The target is a bacterial KTSC domain-containing protein.

Target sequence: MHKYSTDGHLAGVSAYKIDGHSITVLFNEGWVYLYDEEKPGLHHVRKMQELAKQGSGLSTYISRYVRENYHRKWRQKSGQTTQYRPL

Starting minibinder sequence: GPELEESELSPSSLRAFRRFLRTGTPGSKSFLVAAASYVRSRAGASGPAAREMRELLRQIRSAPPREASRALRRLIAIARAS

Predicted complex (target, then binder):
Amino acid sequence: MHKYSTDGHLAGVSAYKIDGHSITVLFNEGWVYLYDEEKPGLHHVRKMQELAKQGSGLSTYISRYVRENYHRKWRQKSGQTTQYRPL
Amino acid sequence: GPELEESELSPSSLRAFRRFLRTGTPGSKSFLVAAASYVRSRAGASGPAAREMRELLRQIRSAPPREASRALRRLIAIARAS
């Protein structure tokens, strides 16, 4: 059996929310991460916002250039996904 | 409460949080907000305590770093008492 890699299938990102100098990312496994101007920095946040709006490349960018450079992550609450934009 | 979220700080933010607890050295506003959100999410607070913690988080978001740091210490004290 083959696994196909697409931005939506293996990317790991299902939704996002953009707020000024930040982006909140919901991953498929149910974790939510906040990225801001301090972690990983505004240059990264702006690029991530662009990729999120484009609909592809965000997960790859995070895994390569941002990694664990966030302040906090949390589990999404049941029924709270409506505040995020689907990717 | 039954819908409390799990929350984790990154390793570097957890180290900064431990240093804050030990020394009181103010962190950045982004750190203080993240730490407050983390503490609130792990507390089992309800009723008046939960309301006060929400108000303190609001203060932390808007106040200068020294005031935000004092509000975070109060929020931690409430969480420990809950």
């Amino acid at each position: 059996m083959h696994k196909y890699s697409t931005d939506g299938h293996l990317a790991g990102v299902s939704a996002y929310k953009i707020d000024g100098h930040s982006i909140t990312v919901l991953f498929n496994e149910g974790w939510v991460y906040l990225y801001d101007e301090e972690k990983p920095g505004l240059h990264h946040v702006r690029k991530m916002q662009e990729l999120a709006k484009q609909g592809s490349g965000l997960s790859t960018y995070i895994s390569r250039y941002v990694r664990e450079n966030y302040h906090r992550k949390w589990r999404q609450k049941s029924g709270q996904t409506t505040q995020y934009r689907p990717l | 409460g039954p819908e409390l979220e799990e929350s984790e700080l990154s390793p570097s933010s957890l180290r900064a949080f431990r240093r804050f607890l030990r020394t009181g050295t103010p962190g950045s506003k982004s750190f203080l907000v993240a730490a407050a959100s983390y503490v609130r999410s792990r507390a089992g607070a309800s009723g008046p305590a939960a309301r006060e913690m929400r108000e303190l988080l609001r203060q932390i978001r808007s106040a200068p770093p020294r005031e935000a740091s004092r509000a975070l210490r109060r929020l931690i004290a409430i969480a420990r008492a809950s």

All structures and outcomes described here are computed predictions rather than measurements, and real binding may differ.

The first variant has aspartate in place of Glu5 and alanine in place of Glu6, both in the binder's N-terminal loop. Neither glutamate has assignable contacts, because the starting design cannot be placed reliably on the target. Predicted affinity goes down. The variant's placement is also uncertain, so contacts cannot explain the loss, and the starting design is kept.

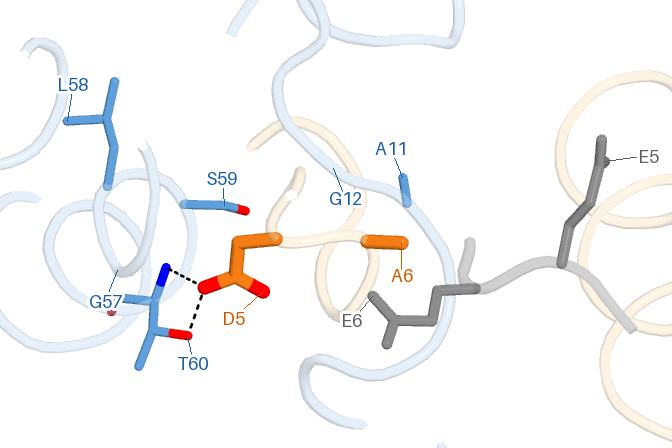
Aspartate and alanine in place of binder Glu5 and Glu6 near target Leu58, Ser59 and Thr60, with the old binder overlaid on the new pose (old side chains gray, new ones orange, target residues blue). The close-ups each come from a single predicted structure, whose polar contacts are dashed; a bond that most other predictions lack is treated as absent in the text.

The next variant puts glutamine in place of Glu6 and leucine in place of Ser10, loop residues with no defined partners. Edited this way, the binder is expected to bind less strongly than the starting design. No dependable pose emerges to suggest why, and both edits are dropped.

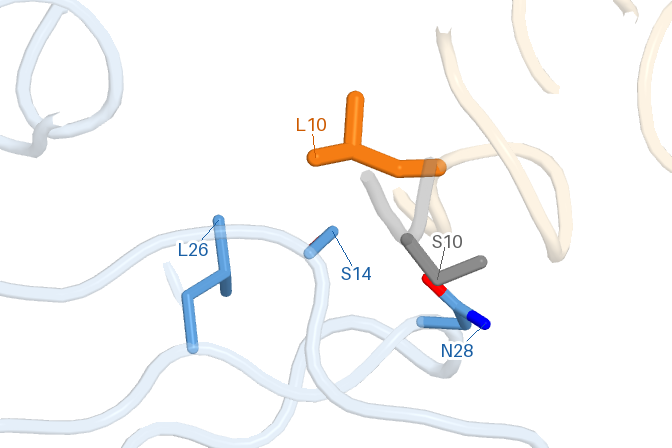
Leucine in place of binder Ser10 near target Ser14, Leu26 and Asn28, with the old binder overlaid on the new pose.

Valine is then tried in place of Ser7, another loop residue without assignable contacts. Compared with the starting design, it produces much tighter predicted binding. The binder now takes a well-defined position, with Val7 against target Arg72. Valine may provide a nonpolar surface for the arginine's hydrocarbon stem, and its branched side chain may favor an extended backbone beside that target strand. This becomes the best design so far.

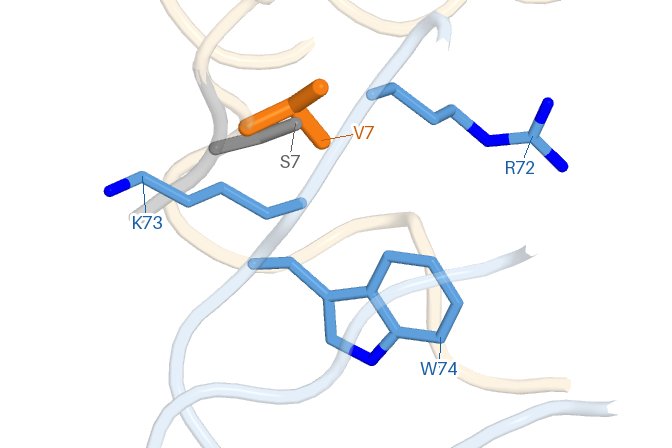
Valine in place of binder Ser7, with target Arg72, Lys73 and Trp74.

On the Val7 background, a variant carries arginine in place of Ser28, a loop residue hydrogen-bonded to target Glu38, and aspartate in place of Val33, which grazes target Arg72 from helix 2. Its predicted affinity sinks far below that of the best design so far, and the pose becomes uncertain. Although both new charges look complementary, arginine may be too long to replace the serine's bond, and aspartate may destabilize the helix. Their effects cannot be separated, and neither is kept.

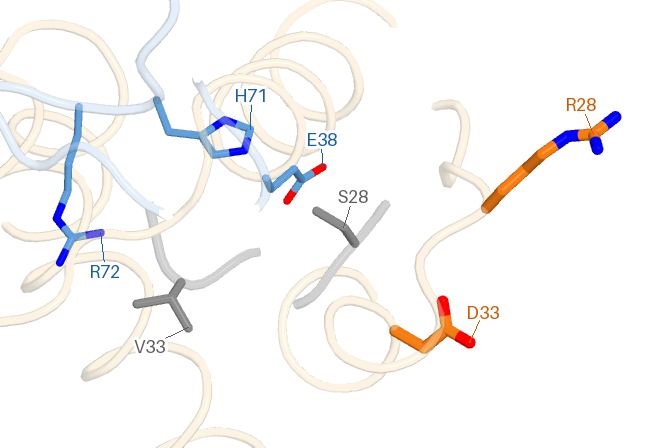
Arginine and aspartate in place of binder Ser28 and Val33, overlaid on the earlier pose beside target Glu38, His71 and Arg72.

Also in helix 2, asparagine goes in place of Ser37, which lies at the edge of contact with target Arg72. The prediction classifies this edit as strongly affinity-reducing, and it is discarded. The binder no longer docks reliably. So marginal a contact hardly explains the loss, though asparagine's extra bulk or low helix propensity could contribute.

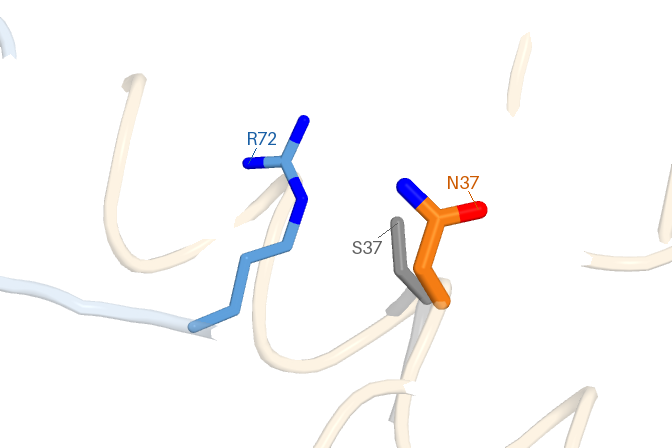
Asparagine in place of binder Ser37, overlaid on the earlier pose beside target Arg72.

Another variant has asparagine in place of Ser10 and tyrosine in place of Pro11. Ser10 rests against target Tyr70, hydrogen-bonds to its backbone, and pairs backbone to backbone with target His71; Pro11, in helix 1, brushes target Glu68 and Tyr70. Predicted affinity goes down sharply. Asn10 retains the packing and pairing, but its other hydrogen bond moves to the backbone of target Glu68, while Tyr11 finds no lasting partner. Either the shifted bond or the loss of proline's rigidity could be responsible. Both edits are dropped.

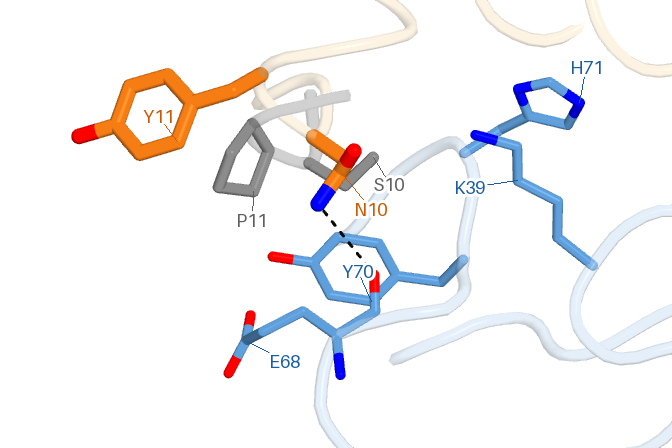
Asparagine and tyrosine in place of binder Ser10 and Pro11, with target Lys39, Glu68, Tyr70 and His71.

In helix 3, glutamate goes in place of Arg61, which makes no persistent target contact in this design. With this edit, the binder is expected to bind about as strongly as before. Glu61 also stays clear of the target, which probably explains why reversing the charge matters little. Arg61 is retained.

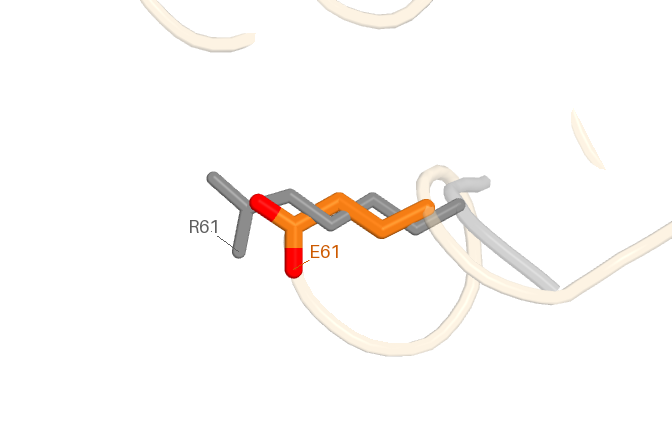
Glutamate in place of binder Arg61, with no target residue near enough to be drawn.

Glutamates are next placed at two sites: in place of Ser12, which hydrogen-bonds to target Lys39 from helix 1, and in place of Ser30, which hydrogen-bonds to target Asp36 and lies against target Glu38 from helix 2. Compared with the best design so far, the pair produces much looser predicted binding. No reliable pose remains. Repulsion between Glu30 and the acidic target residues is plausible, but Glu12 may contribute too. Neither is carried forward.

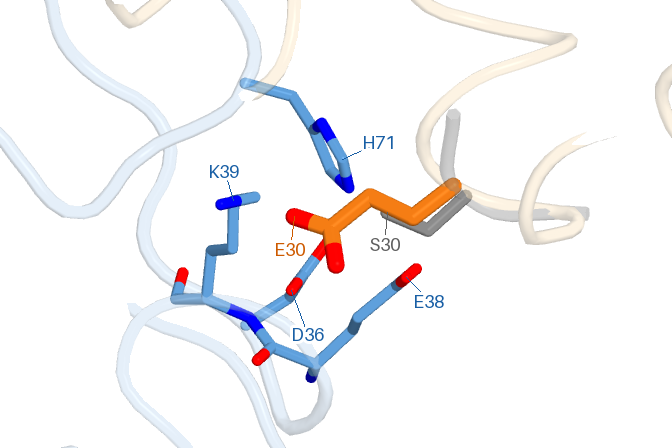
Glutamate in place of binder Ser30, overlaid on the earlier pose beside target Asp36, Glu38, Lys39 and His71.

A single edit then puts isoleucine in place of Ser12, the hydrogen-bond partner of target Lys39. This variant's computed affinity falls far below that of the best design so far, and its position on the target is unresolved. Isoleucine's side chain is bulkier and cannot accept a hydrogen bond from lysine, suggesting that a small polar residue suits this site. Ser12 stays.

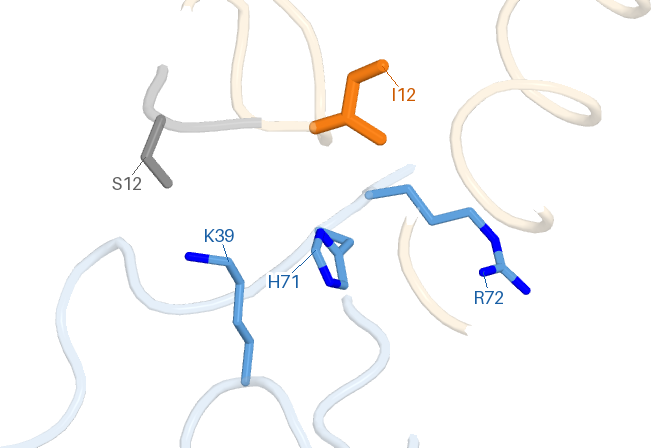
Isoleucine in place of binder Ser12, overlaid on the earlier pose beside target Lys39, His71 and Arg72.

The next variant has glutamate in place of Leu4, in the N-terminal loop, and glutamate in place of Leu57, in helix 3. Neither leucine contacts the target consistently. The prediction classifies the pair as strongly affinity-enhancing. Glu4 forms a salt bridge with target Arg72 and lies against target Trp74, while Glu57 has no regular partner. Neighboring binder residues also engage: Glu3 gains a backbone hydrogen bond to target Gln80, Glu5 pairs with the backbone of target Arg75, and Glu6 rests against that arginine. The salt bridge plausibly holds the loop along the target strand, although an indirect contribution from Glu57 cannot be excluded. Both edits join Val7 in the best design so far.

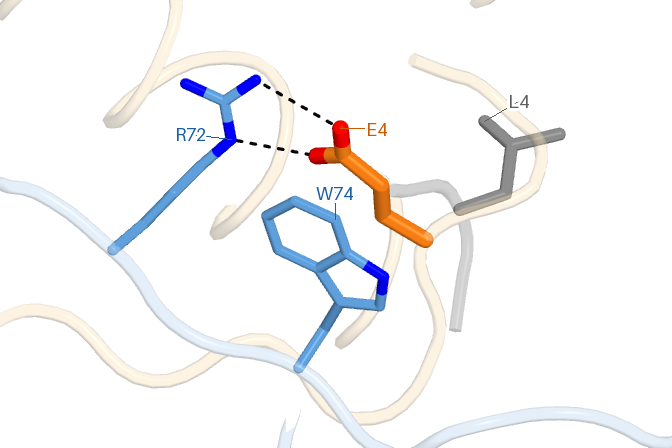
Glutamate in place of binder Leu4, with target Arg72 and Trp74.

On this new background, aspartate goes in place of Glu6, which leans on target Arg75. Predicted affinity stays about the same. Asp6 keeps the contact and the negative charge, so the glutamate's extra length appears unnecessary here. The edit is not adopted.

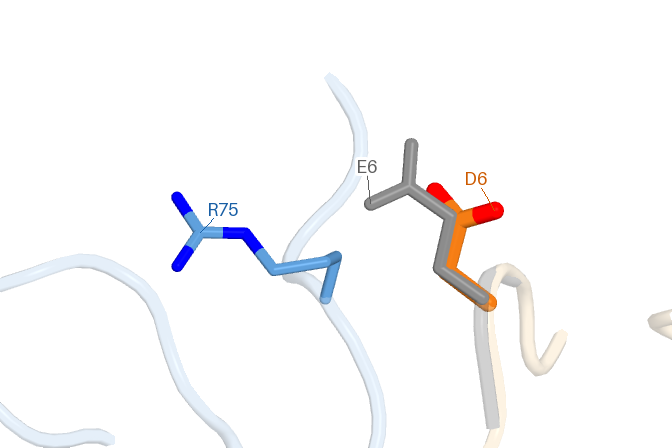
Aspartate in place of binder Glu6, with target Arg75.

Glutamine in place of Val7 is then combined with arginine in place of Ser30. The valine contacts target Arg72, and the serine meets target Asp36 and Glu38. So edited, the binder is expected to bind far less strongly, and it loses its defined pose. Glutamine may forfeit valine's compact nonpolar contact, or arginine may be too large for the serine's site despite its complementary charge. Both edits are dropped.

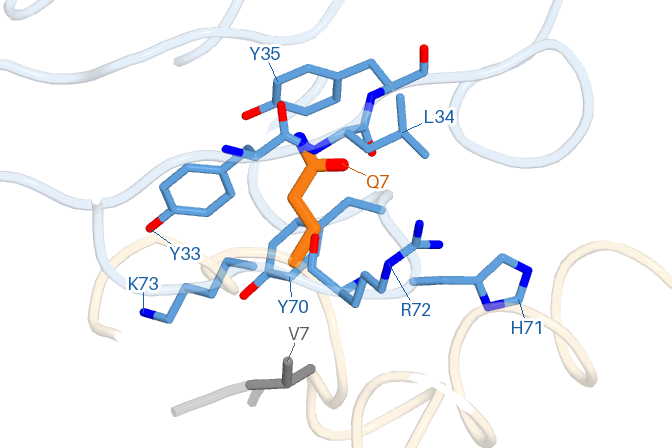
Glutamine in place of binder Val7, overlaid on the earlier pose near target Tyr70, His71, Arg72 and Lys73.

Another variant has glutamine in place of Ser30, the partner of target Asp36 and Glu38, and aspartate in place of Arg61, which now sits near the similarly charged target Arg72. Compared with the best design so far, these edits produce roughly equivalent predicted binding. Gln30 still touches Glu38 but lacks the hydrogen bond to Asp36, Asp61 has no stable contact, and binder Glu3 loses its bond to target Gln80. The Asp36 bond may be dispensable, or relief of charge repulsion may offset the losses. Neither edit is kept.

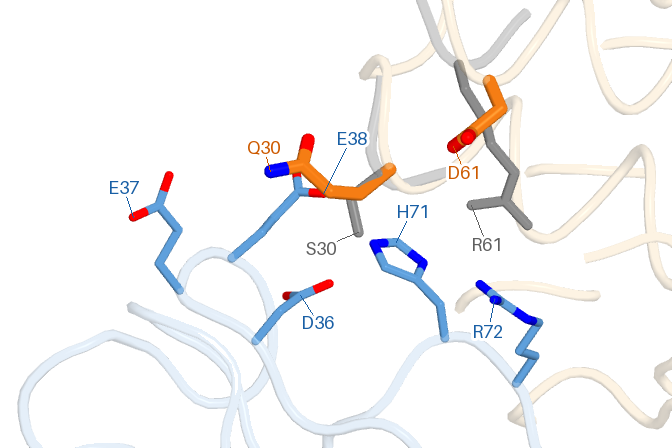
Glutamine and aspartate in place of binder Ser30 and Arg61, with target Asp36, Glu38 and Arg72.

Tyrosine is tried in place of Glu3, which lies against target Gln80 and makes a backbone hydrogen bond to it. The variant's predicted affinity stays about level with that of the best design so far. Tyr3 loses the packing but preserves the bond, consistent with a contact that depends little on the side chain. Glu3 is retained.

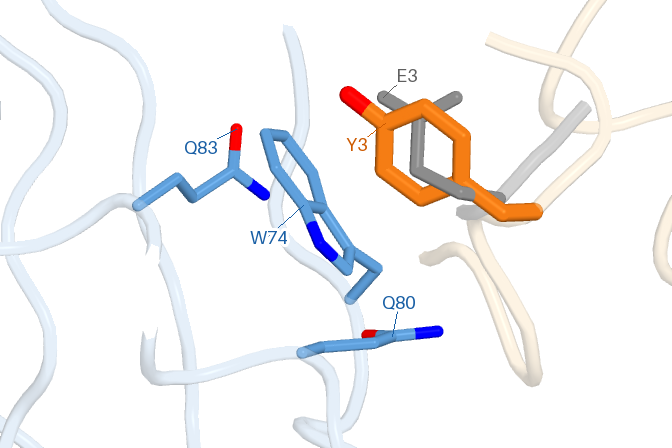
Tyrosine in place of binder Glu3, with target Trp74, Gln80 and Gln83.

Tyrosine next goes in place of Ser10, which is hydrogen-bonded to the backbone of target Tyr70 and His71. The prediction classifies this edit as strongly affinity-reducing. The binder adopts a different pose, in which Tyr10 contacts target Val13, Ser14, Tyr16, Gly55 and Leu58, pairs with the backbone of target Ser14, and hydrogen-bonds to the backbone of target Ser56 and Leu58. The ring probably cannot fit the serine's original site, and its contacts elsewhere do not appear to compensate. The edit is discarded.

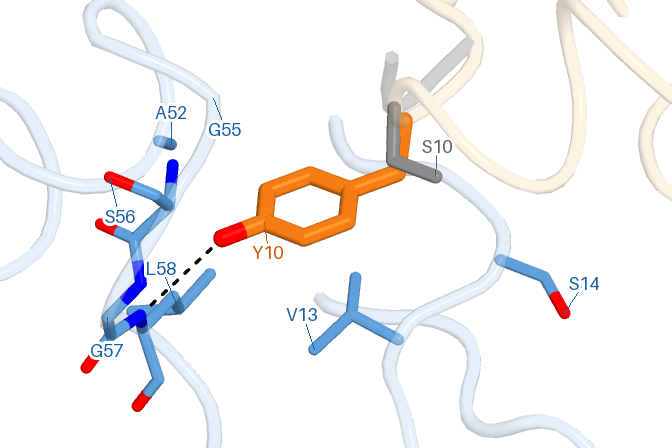
Tyrosine in place of binder Ser10 near target Val13, Ser14, Gly55, Ser56 and Leu58, with the old binder overlaid on the new pose.

A further variant has tryptophan in place of Glu8. This loop glutamate lies against target Trp31 and Lys73, forming both a salt bridge and a backbone hydrogen bond with the lysine. Predicted affinity goes down steeply. Trp8 keeps the packing and backbone bond and reaches target Arg75, but cannot form the salt bridge. Binder Pro2 and Glu5 now touch target Trp74, and binder Ser13 bonds to target Lys39; however, Glu4 releases target Arg72 and Trp74, and Glu3 loses its bond to target Gln80. The large ring seems to rearrange the loop at the expense of its charge pairs, and Glu8 stays.

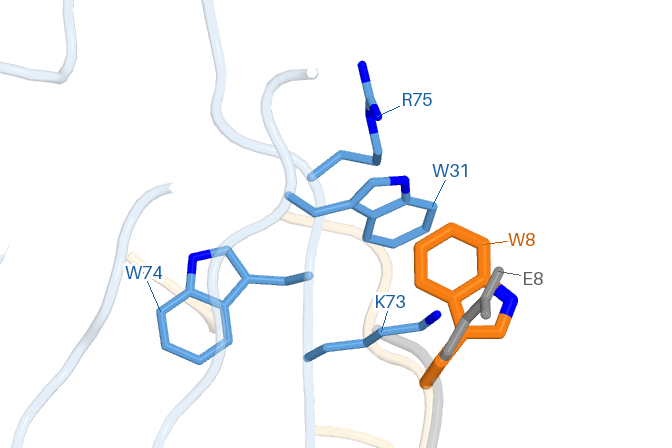
Tryptophan in place of binder Glu8, with target Trp31, Lys73, Trp74 and Arg75.

In helix 2, glutamate in place of Ala34 is paired with alanine in place of Ser37. Ala34 sits against target His71 and Arg72, and Ser37 only skims the arginine. With these edits, the binder is expected to bind much less strongly, and its placement becomes unreliable. Glutamate may crowd a space suited to a methyl group, but the earlier asparagine variant suggests that losing Ser37 could also matter. Neither edit is kept.

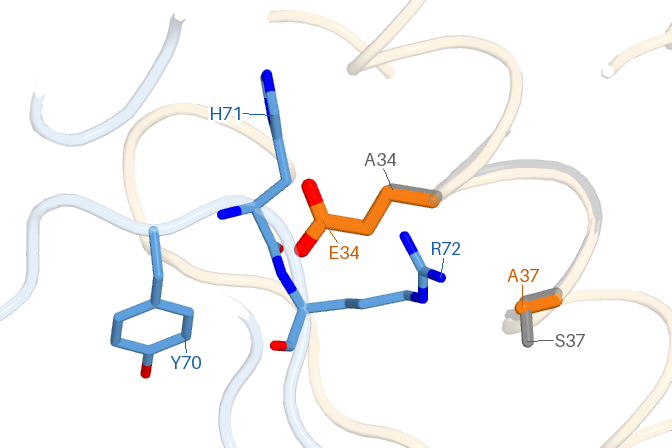
Glutamate and alanine in place of binder Ala34 and Ser37, overlaid on the earlier pose beside target Tyr70, His71 and Arg72.

Tryptophan in place of Gly1 is tried together with threonine in place of Ser13. The glycine scarcely reaches target Arg72, whereas the serine, in helix 1, touches and hydrogen-bonds to target His71. Compared with the best design so far, the pair produces about equivalent predicted binding. Thr13 preserves these interactions, presumably because it retains a hydroxyl, and Trp1 settles on no target residue. The edits are not adopted.

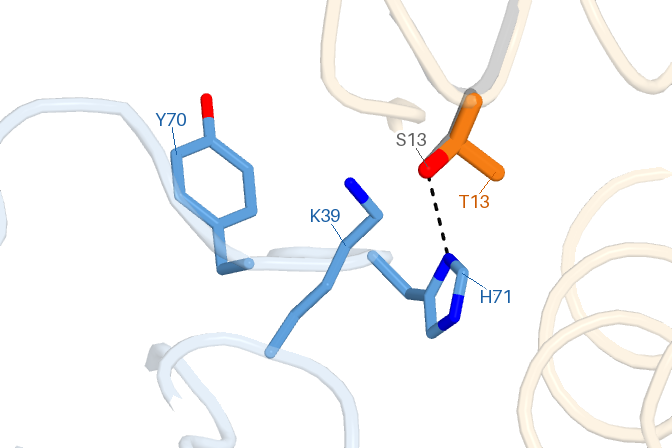
Threonine in place of binder Ser13, with target Lys39, Tyr70 and His71.

Another variant restores leucine in place of Glu4 and puts glycine in place of Glu5. Glu4 forms a salt bridge with target Arg72 and touches target Trp74; Glu5 pairs with the backbone of target Arg75 and rests on target Lys77. Predicted affinity sinks far below that of the best design so far. Leu4 only grazes Lys77, and Gly5 makes glancing contact with Trp74, Arg75 and Lys77. Binder Glu6 also leaves Arg75, and Glu8 loses its salt bridge to target Lys73. Lost charge and added flexibility probably loosen the loop, though their shares are unknown. Both edits are dropped.

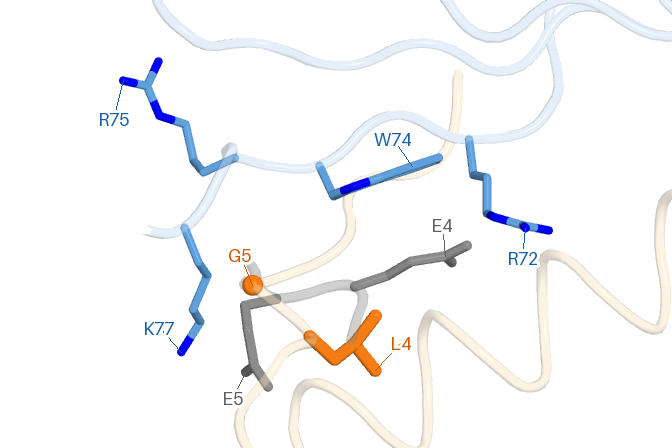
Leucine and glycine in place of binder Glu4 and Glu5, with target Arg72, Trp74, Arg75 and Lys77.

The best design overall carries glutamate in place of Leu4, valine in place of Ser7 and glutamate in place of Leu57. Its interface is modelled with confidence, and its predicted binding is far stronger than that of the starting design.

Final sequence: GPEEEEVELSPSSLRAFRRFLRTGTPGSKSFLVAAASYVRSRAGASGPAAREMRELERQIRSAPPREASRALRRLIAIARAS

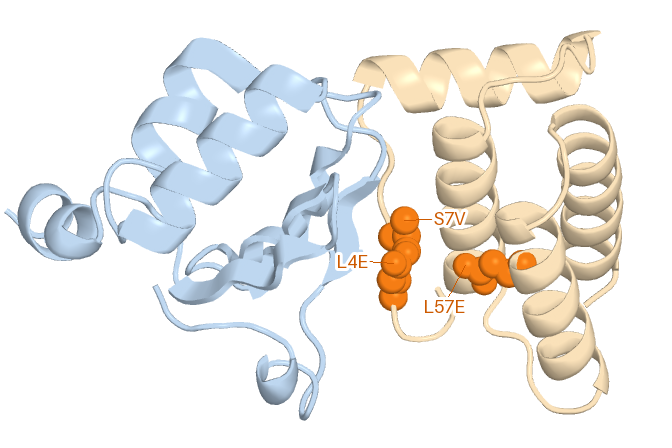
The whole final complex, with the target pale blue, the binder pale orange and the side chains that differ from the start as orange spheres.

For this target, the predictions favor an acidic binder loop running along the basic strand from target Arg72 to Arg75. Binder Glu4 and Glu8 supply salt bridges to target Arg72 and Lys73, Val7 adds compact nonpolar packing, and binder positions 5, 8 and 10 pair with the target backbone. Beyond that stretch, small side chains are favored: serine at binder position 10 beside target Tyr70, serine at 12 for target Lys39, and serine or threonine at 13 for target His71. Binder Phe31 and Ala34 also cover His71, while Ser28 and Ser30 meet the target's acidic patch at Asp36 and Glu38, although none of these binder residues is tested alone.

The predictions tolerate the edits tried at binder positions 1, 3 and 61, aspartate at 6, and glutamine at 30 when paired with aspartate at 61. They disfavor bulky side chains at 8, 10 and 12, asparagine at 37, and removal of the loop's salt bridges. Every variant that adds a charge at binder position 28, 30, 33 or 34 is also predicted to bind much more weakly, always alongside a second edit, so a nearby opposite charge on the target is not by itself grounds for replacing a small residue there.